# Redesigning a minibinder against a Cytophagales plasmid stabilization system protein

The starting design was an 87-residue helical minibinder against a plasmid stabilization system protein from Cytophagales. All structures and outcomes here were computed predictions, not experimental measurements.

Target sequence: MSYNFRYSEEAEIDIFDSYLFYERKKLGLGEDFLVELEYAKRAILISPFTYRVVFKNKVRVFIIQRFPYSLYYIINGSNVDVISVFNTNQNPTKWKERLG

Starting design: MRELDKVKEILEKNVEHKKRNGKLEFMPESFAIKLSFTFSKVLREGLISEDFVEELKELKKIAEDGKIESKAKMAEELIKISEEILK

Co-folded model of the target and the binder:
């Protein structure tokens, strides 16, 4: 079974913001973060239903081990749709509003 | 890294317009990941280059071919700013 991995525009902003944040702390650290996102994508595509549902009976979370970030996604037909790449130290209300 | 702050402003502006429309739109490839790797080259070299502008033009074409208007406009704005800096 094959799934298409897709990103919302808000998740795209999250990714760029996080990249800048880490790259400003240390050259190359933002790239390490992007590599972790690619690992997350591969893990999710192998088994999209494995990771825990955490919101509205449909939003699932992938926890990134190396960085305090999580990737929030839904499964919509043959699509894995990422709605947020979110720093777990921030108020989760910010990404939950994206579903409203 | 003032140039990167301008890029962030452009990205945020485009997201705010989409929020007014009230729906989530999804892209088959992460534009932000590709853009971020492109910027890593700029950061290692310490300046914006013509190669950077050419990569932005490729991203614009990908967005146009996929009919993703918001990303095509974002790429166009980034190209303009980068060309002004290269002067």
């Amino acid at each position: 079974m094959s799934y298409n991995f897709r990103y919302s525009e808000e998740a795209e902003i999250d990714i760029f913001d996080s990249y800048l944040f880490y790259e400003r702390k240390k050259l190359g650290l933002g790239e390490d973060f992007l590599v972790e996102l690619e690992y997350a994508k591969r893990a999710i595509l192998i088994s999209p239903f494995t990771y825990r549902v955490v919101f509205k009976n449909k939003v699932r979370v992938f926890i990134i081990q190396r960085f305090p970030y999580s990737l929030y996604y839904i499964i919509n037909g043959s699509n894995v749709d990422v709605i947020s790449v979110f720093n777990t130290n921030q108020n989760p209300t910010k990404w939950k509003e994206r579903l409203g | 890294m003032r140039e990167l702050d301008k890029v962030k402003e452009i990205l945020e502006k485009n997201v705010e317009h989409k929020k007014r429309n009230g729906k989530l739109e999804f892209m088959p490839e992460s534009f932000a990941i590709k853009l971020s790797f492109t910027f890593s080259k700029v950061l290692r070299e310490g300046l914006i280059s013509e190669d950077f502008v050419e990569e932005l033009k490729e991203l614009k074409k990908i967005a146009e071919d996929g009919k993703i208007e918001s990303k095509a406009k974002m790429a166009e704005e980034l190209i303009k700013i980068s060309e002004e800096i290269l002067k």

Residues belong to the binder unless marked as the target's. Helix 1 lay across target E9, I13 and F16. In the following loop, F26 rested on the target's strands, while the backbones of E25 and M27 hydrogen-bonded to those of target E9 and Y7, respectively. S30 and the backbones of F31 and A32 hydrogen-bonded to target E12. Helix 2 continued over target I15, F16, Y19 and L34 to a salt bridge between R44 and target E31.

## 1. N14S/E25R/V53I

This mutant was set against the starting design, and its predicted binding was superior. E25 had placed a negative charge beside target E9, whereas R25 formed a salt bridge with it and kept the backbone hydrogen bond. R20 also paired with target E9. Relieving repulsion plausibly helped in this pose, though the replacements at 14 and 53, both off the interface, could have contributed. All three were carried forward.

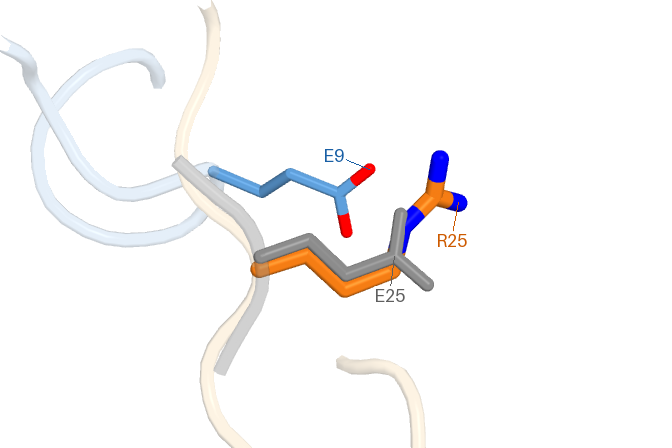
E25R beside target E9, with the old side chain in gray, the new one in orange and the target residue in blue. Only one of the repeated predictions is pictured each time, with dashes for its possible hydrogen bonds; the text goes by what most predictions agree on, which may be fewer bonds.

## 2. E16N/L24I/A32G

For E16N/L24I/A32G, the prediction was strongly unfavorable compared with the best design so far. Glycine gave up alanine's backbone hydrogen bond to target E12 and its packing against target I15. Residue 24 left target I83 and R98 for target S8, and the pose shifted. A flexible glycine may have loosened the start of helix 2, but its effect was not isolated.

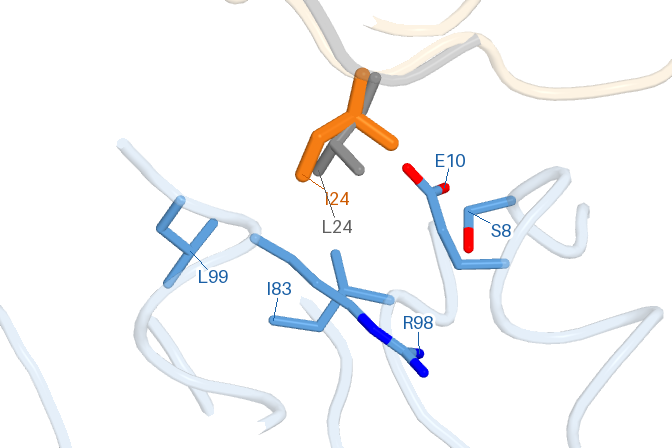
L24I with target S8, E10, I83, R98 and L99.

## 3. H17E/A32S/E54K

Relative to the best design so far, H17E/A32S/E54K was predicted to disfavor complex formation. Serine kept alanine's contacts and added hydrogen bonds to target E12, so it was no obvious culprit. Residue 17 lost its light contact with target I13 and D17, and R20 lost its salt bridge to target E9. An extra negative charge near this acidic surface may have been costly.

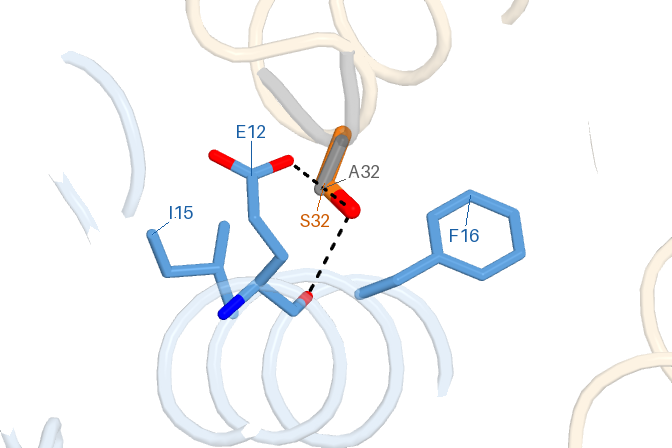
A32S with target E12, I15 and F16.

## 4. V42A

The outcome of V42A was a large gain in predicted binding, and this mutant became the best design so far. Neither side chain at this helix 2 position made lasting contact with the target, yet the pose shifted. Helix 1 lost contacts with target I13, F16 and R24, while F37 reached target V35 and E38, and S70 in helix 4 hydrogen-bonded to target E9. The smaller side chain may have let the helices settle differently against the target.

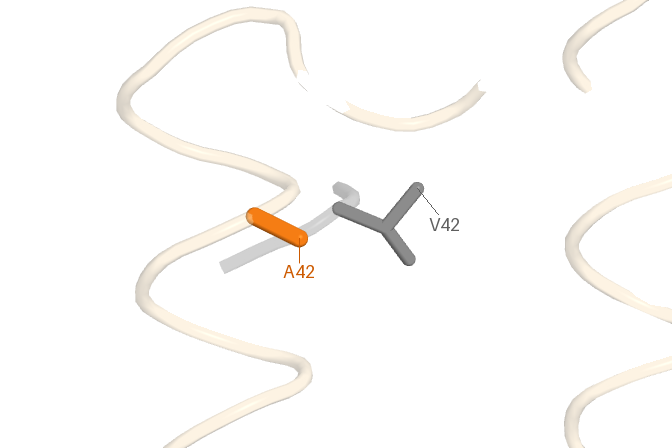
V42A, with no target residue near enough to draw.

## 5. F31I

F31I was set against the new best design, and its predicted binding was indistinguishable. This residue at the start of helix 2 bonded to target E12 through its backbone, which isoleucine also did. That probably explained why the ring was dispensable.

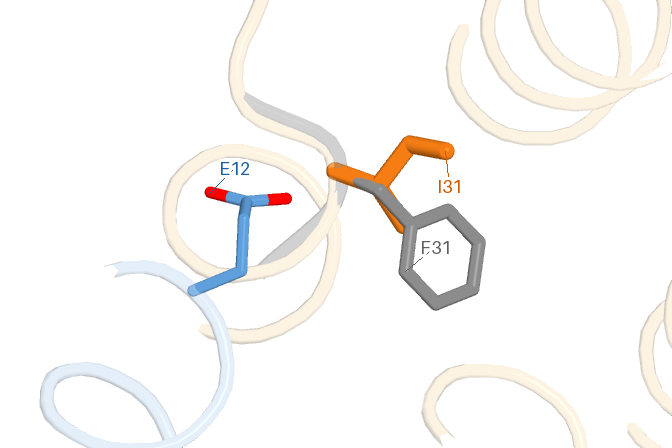
F31I with target E12.

## 6. R25N/S36Y/F39M

R25N/S36Y/F39M was computed to be highly unfavorable for binding. In helix 2, Y36 lay against target F16 and Y19 but lost the backbone hydrogen bond to the latter and the packing with target L34. In helix 4, K71 and L78 parted from target E12 and F16, respectively. Residues 25 and 39 had only grazed the target, so crowding by tyrosine was a plausible but unproven cause.

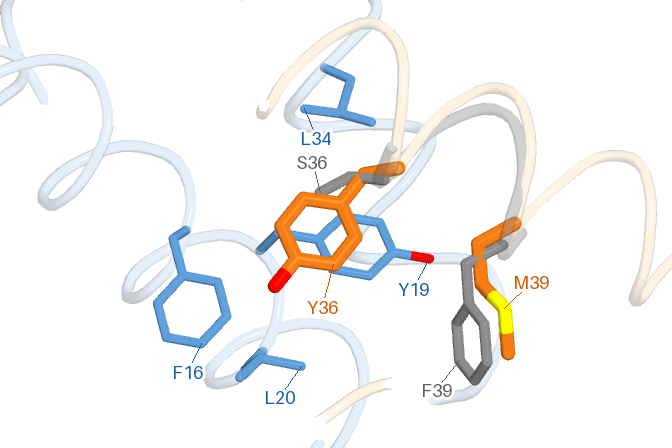
S36Y and F39M with target F16, Y19, L20 and L34.

## 7. M27F

In the model, M27F seemed to leave complex formation unaffected. The hydrogen bond between this loop residue and target Y7 persisted. It joined two backbones, so the identity of the side chain probably mattered little.

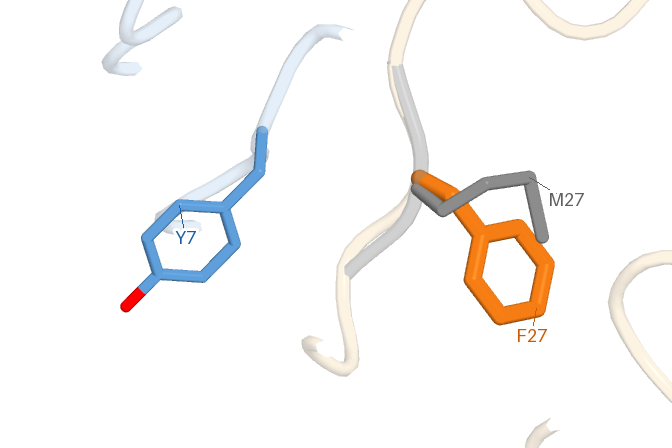
M27F with target Y7.

## 8. M27Q/A32R/E77D

M27Q/A32R/E77D brought a large loss of predicted binding. R32 formed salt bridges with target E9 and E12, but the latter lost its bonds to K71 and to the backbones of residues 31 and 32. In helix 4, the shorter D77 no longer reached target L20 or R24. Q27 kept its backbone pairing. The new charge pairs apparently could not make up for the lost contacts.

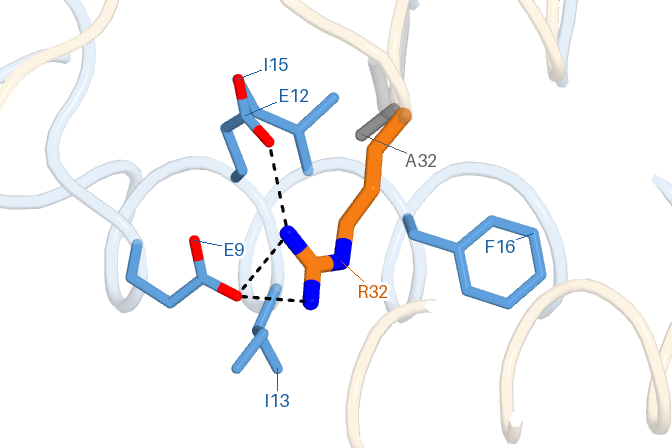
A32R with target E9, E12, I13, I15 and F16.

## 9. R25E/A32S/E45K

Set against the best design so far, R25E/A32S/E45K showed much the same predicted binding. Serine again preserved alanine's contacts and added hydrogen bonds to target E12, although K71 lost its salt bridge there. Residue 25 only brushed the target, and residue 45 stayed off the interface. Serine thus seemed small enough for position 32.

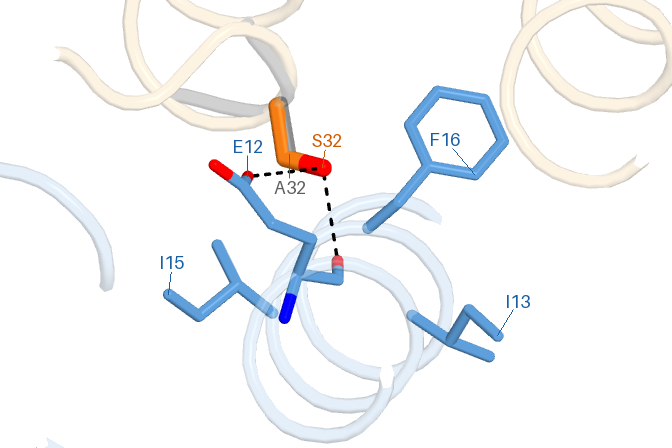
A32S with target E12, I13, I15 and F16.

## 10. L78F

L78F had no appreciable effect on modelled binding. The larger helix 4 side chain stayed against target F16 and also reached target Y19, while S36 lost contact with target L34. These changes may have offset each other.

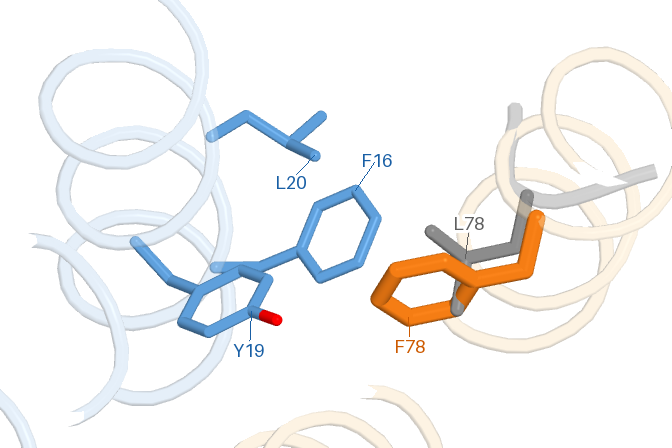
L78F with target F16, Y19 and L20.

## 11. R25S

Relative to the best design so far, R25S was predicted to leave complex formation unchanged. In the pose adopted after V42A, this loop arginine no longer formed a salt bridge with target E9, so shortening it presumably cost little.

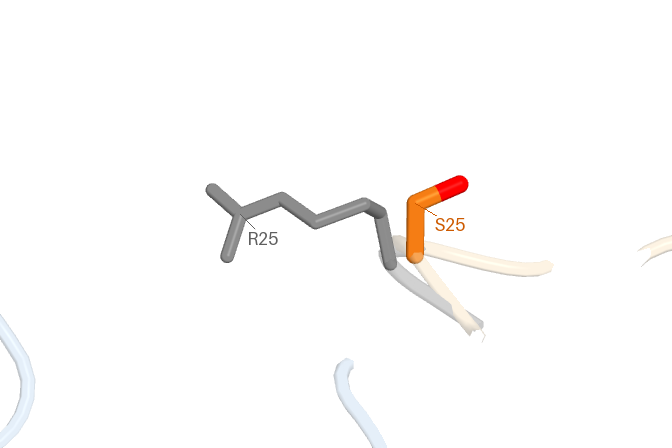
R25S, with no target residue near enough to draw.

## 12. P28D/I33T/F37P

The outcome of P28D/I33T/F37P was a loss of predicted binding. F37 had covered target E31, L34, V35 and E38, whereas proline reached only target L34. T33 still met target Y7 and I15, and residue 28 remained peripheral. Proline removed a broad packing surface and may have strained helix 2, though the other replacements could have shared the blame.

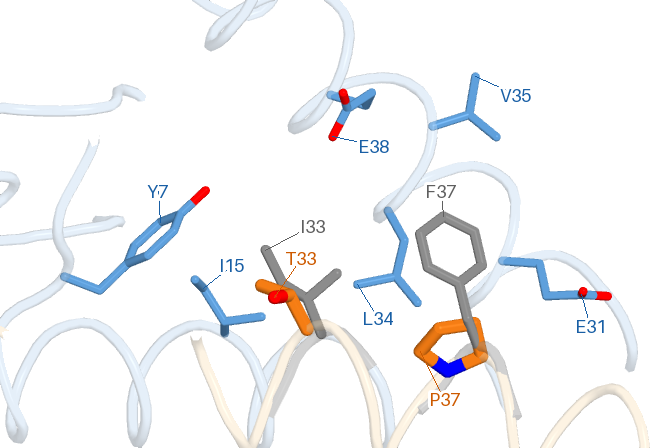
I33T and F37P with target Y7, I15, E31, L34, V35 and E38.

## 13. R25M/F37Y/R44L

When R25M/F37Y/R44L was compared with the best design so far, their predicted binding was alike. Y37 kept a ring against target E31 and L34 and hydrogen-bonded to the backbone of target V35. Residue 44 traded its salt bridge with target E31 for nonpolar contact with target L27, and M25 stayed at the fringe. The exchanges appeared roughly even.

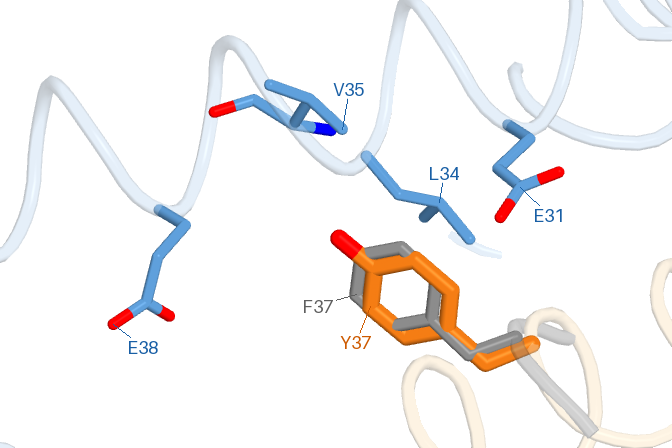
F37Y with target E31, L34, V35 and E38.

## 14. R25E

R25E, which restored the starting residue, was computed to have no real effect on binding. Both side chains only skimmed target Y7, S8 and E9. Whatever the positive charge had offered in the earlier pose, it seemed unnecessary in this one.

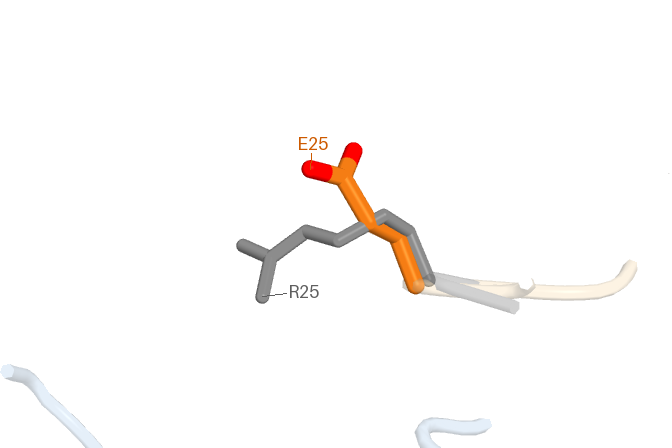
R25E, with no target residue near enough to draw.

## 15. S36A

S36A seemed to leave modelled complex formation as it was. Alanine retained the backbone hydrogen bond to target Y19 and the packing against target Y19 and L34, and it also touched target F16. Small size therefore looked more relevant here than the serine hydroxyl.

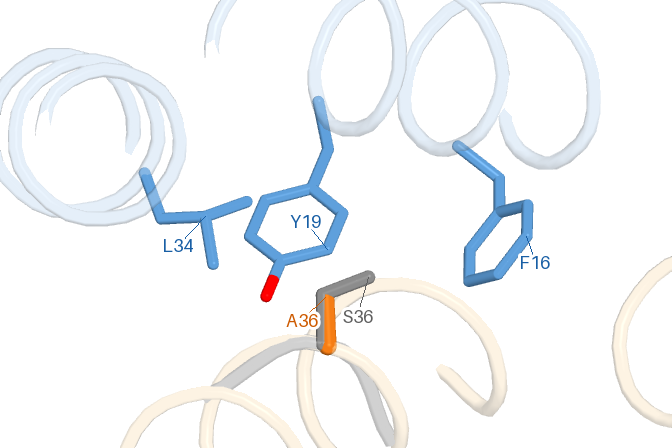
S36A with target F16, Y19 and L34.

## 16. A32N

A32N resulted in a loss of predicted binding. Asparagine kept the backbone hydrogen bond to target E12 and added another, but it lost contact with target I15, and M74 came away from target E12 and I13. This lone replacement suggested that a larger polar side chain fitted the site poorly despite the extra bond.

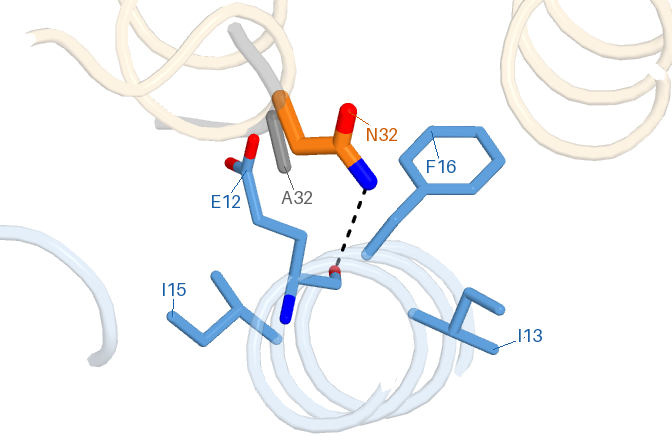
A32N with target E12, I13, I15 and F16.

## 17. F39Y

F39Y was indistinguishable from the best design so far in predicted binding. Either ring at this helix 2 position made only glancing contact with target Y19, and the added hydroxyl found no steady partner on the target.

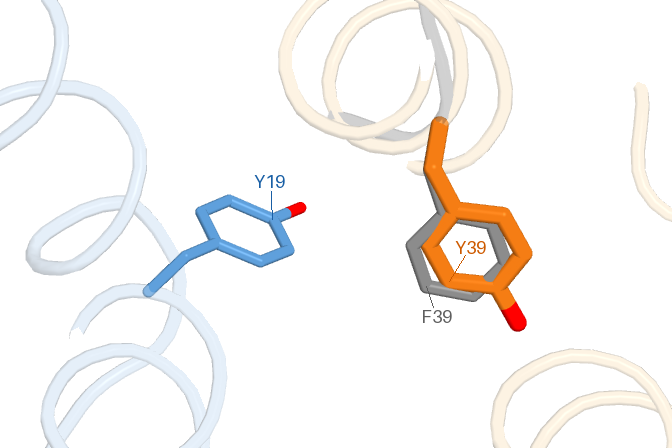
F39Y with target Y19.

## 18. A32R/I33Y/S40V

The binding prediction for A32R/I33Y/S40V was strongly unfavorable. R32 paired with target E12, but the backbone bonds from residues 31 and 32 to that glutamate disappeared again. Y33 left target Y7 and I15 for target L34, and V40 lacked the hydroxyl that had bonded to target Y19. Added bulk may have unseated helix 2, with each replacement's share unknown.

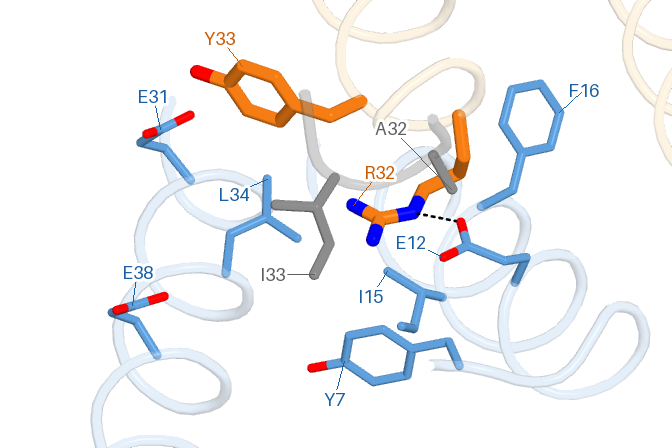
A32R and I33Y with target Y7, E12, I15, F16, E31, L34 and E38.

## 19. M27Q/S30Y/M74L

Relative to the best design so far, M27Q/S30Y/M74L was predicted to disfavor complex formation. In the loop, Q27 kept its backbone pairing, while Y30 bonded to target F5 and K41 instead of target E12. In helix 4, L74 touched target F16 but lacked methionine's reach to target E12 and I13. Thinner contact around target E12 was a likely explanation.

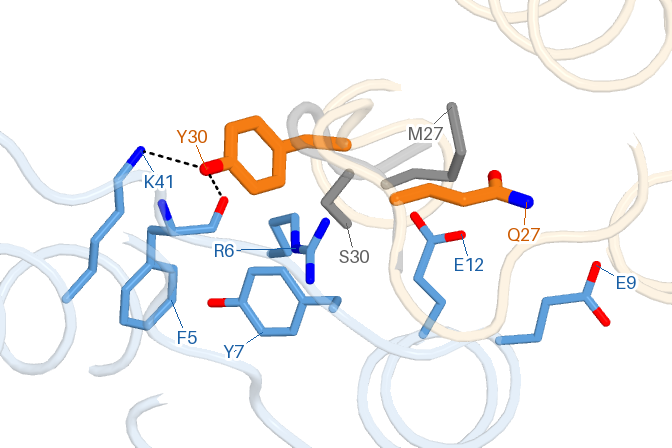
S30Y and M27Q with target F5, R6, Y7, E9, E12 and K41.

## The final design

The best design overall was mutant 4, carrying N14S/E25R/V42A/V53I, and no later replacement was kept. Its predicted binding was far better than that of the starting design, and its interface was modelled with confidence.

Final sequence: MRELDKVKEILEKSVEHKKRNGKLRFMPESFAIKLSFTFSKALREGLISEDFIEELKELKKIAEDGKIESKAKMAEELIKISEEILK

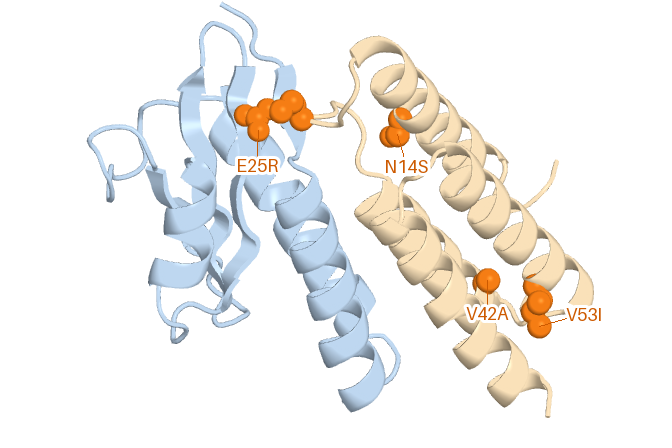
The final complex, with the target in pale blue, the binder in pale orange and the side chains that differ from the start as orange spheres.

## What this target wants from a binder

The predictions favored an interface built from the loop, helix 2 and helix 4, an arrangement that followed the placement of alanine at position 42, outside the contact surface. Target E12 was central, held by S30, K71 and the backbones of residues 31 and 32. Position 32 suited alanine and tolerated serine, and position 36 accepted either.

The favored design placed nonpolar F26 on the target's strands, I33 against target Y7 and I15, an aromatic ring at 37 over target L34, and M74 and L78 on target F16. Polar contacts ran from S40 to target Y19, from S70 and K71 to target E9, and from E77 to target R24. Positions 25, 27, 31, 39, 44 and 78 each tolerated at least one alternative.

The predictions argued against asparagine at 32. From combined replacements only, they also cautioned against glycine or arginine at 32, tyrosine at 30, 33 or 36, proline at 37, valine at 40, and shorter side chains at 74 and 77. New salt bridges or hydrogen bonds brought no predicted benefit when the close fit around target E12 was lost.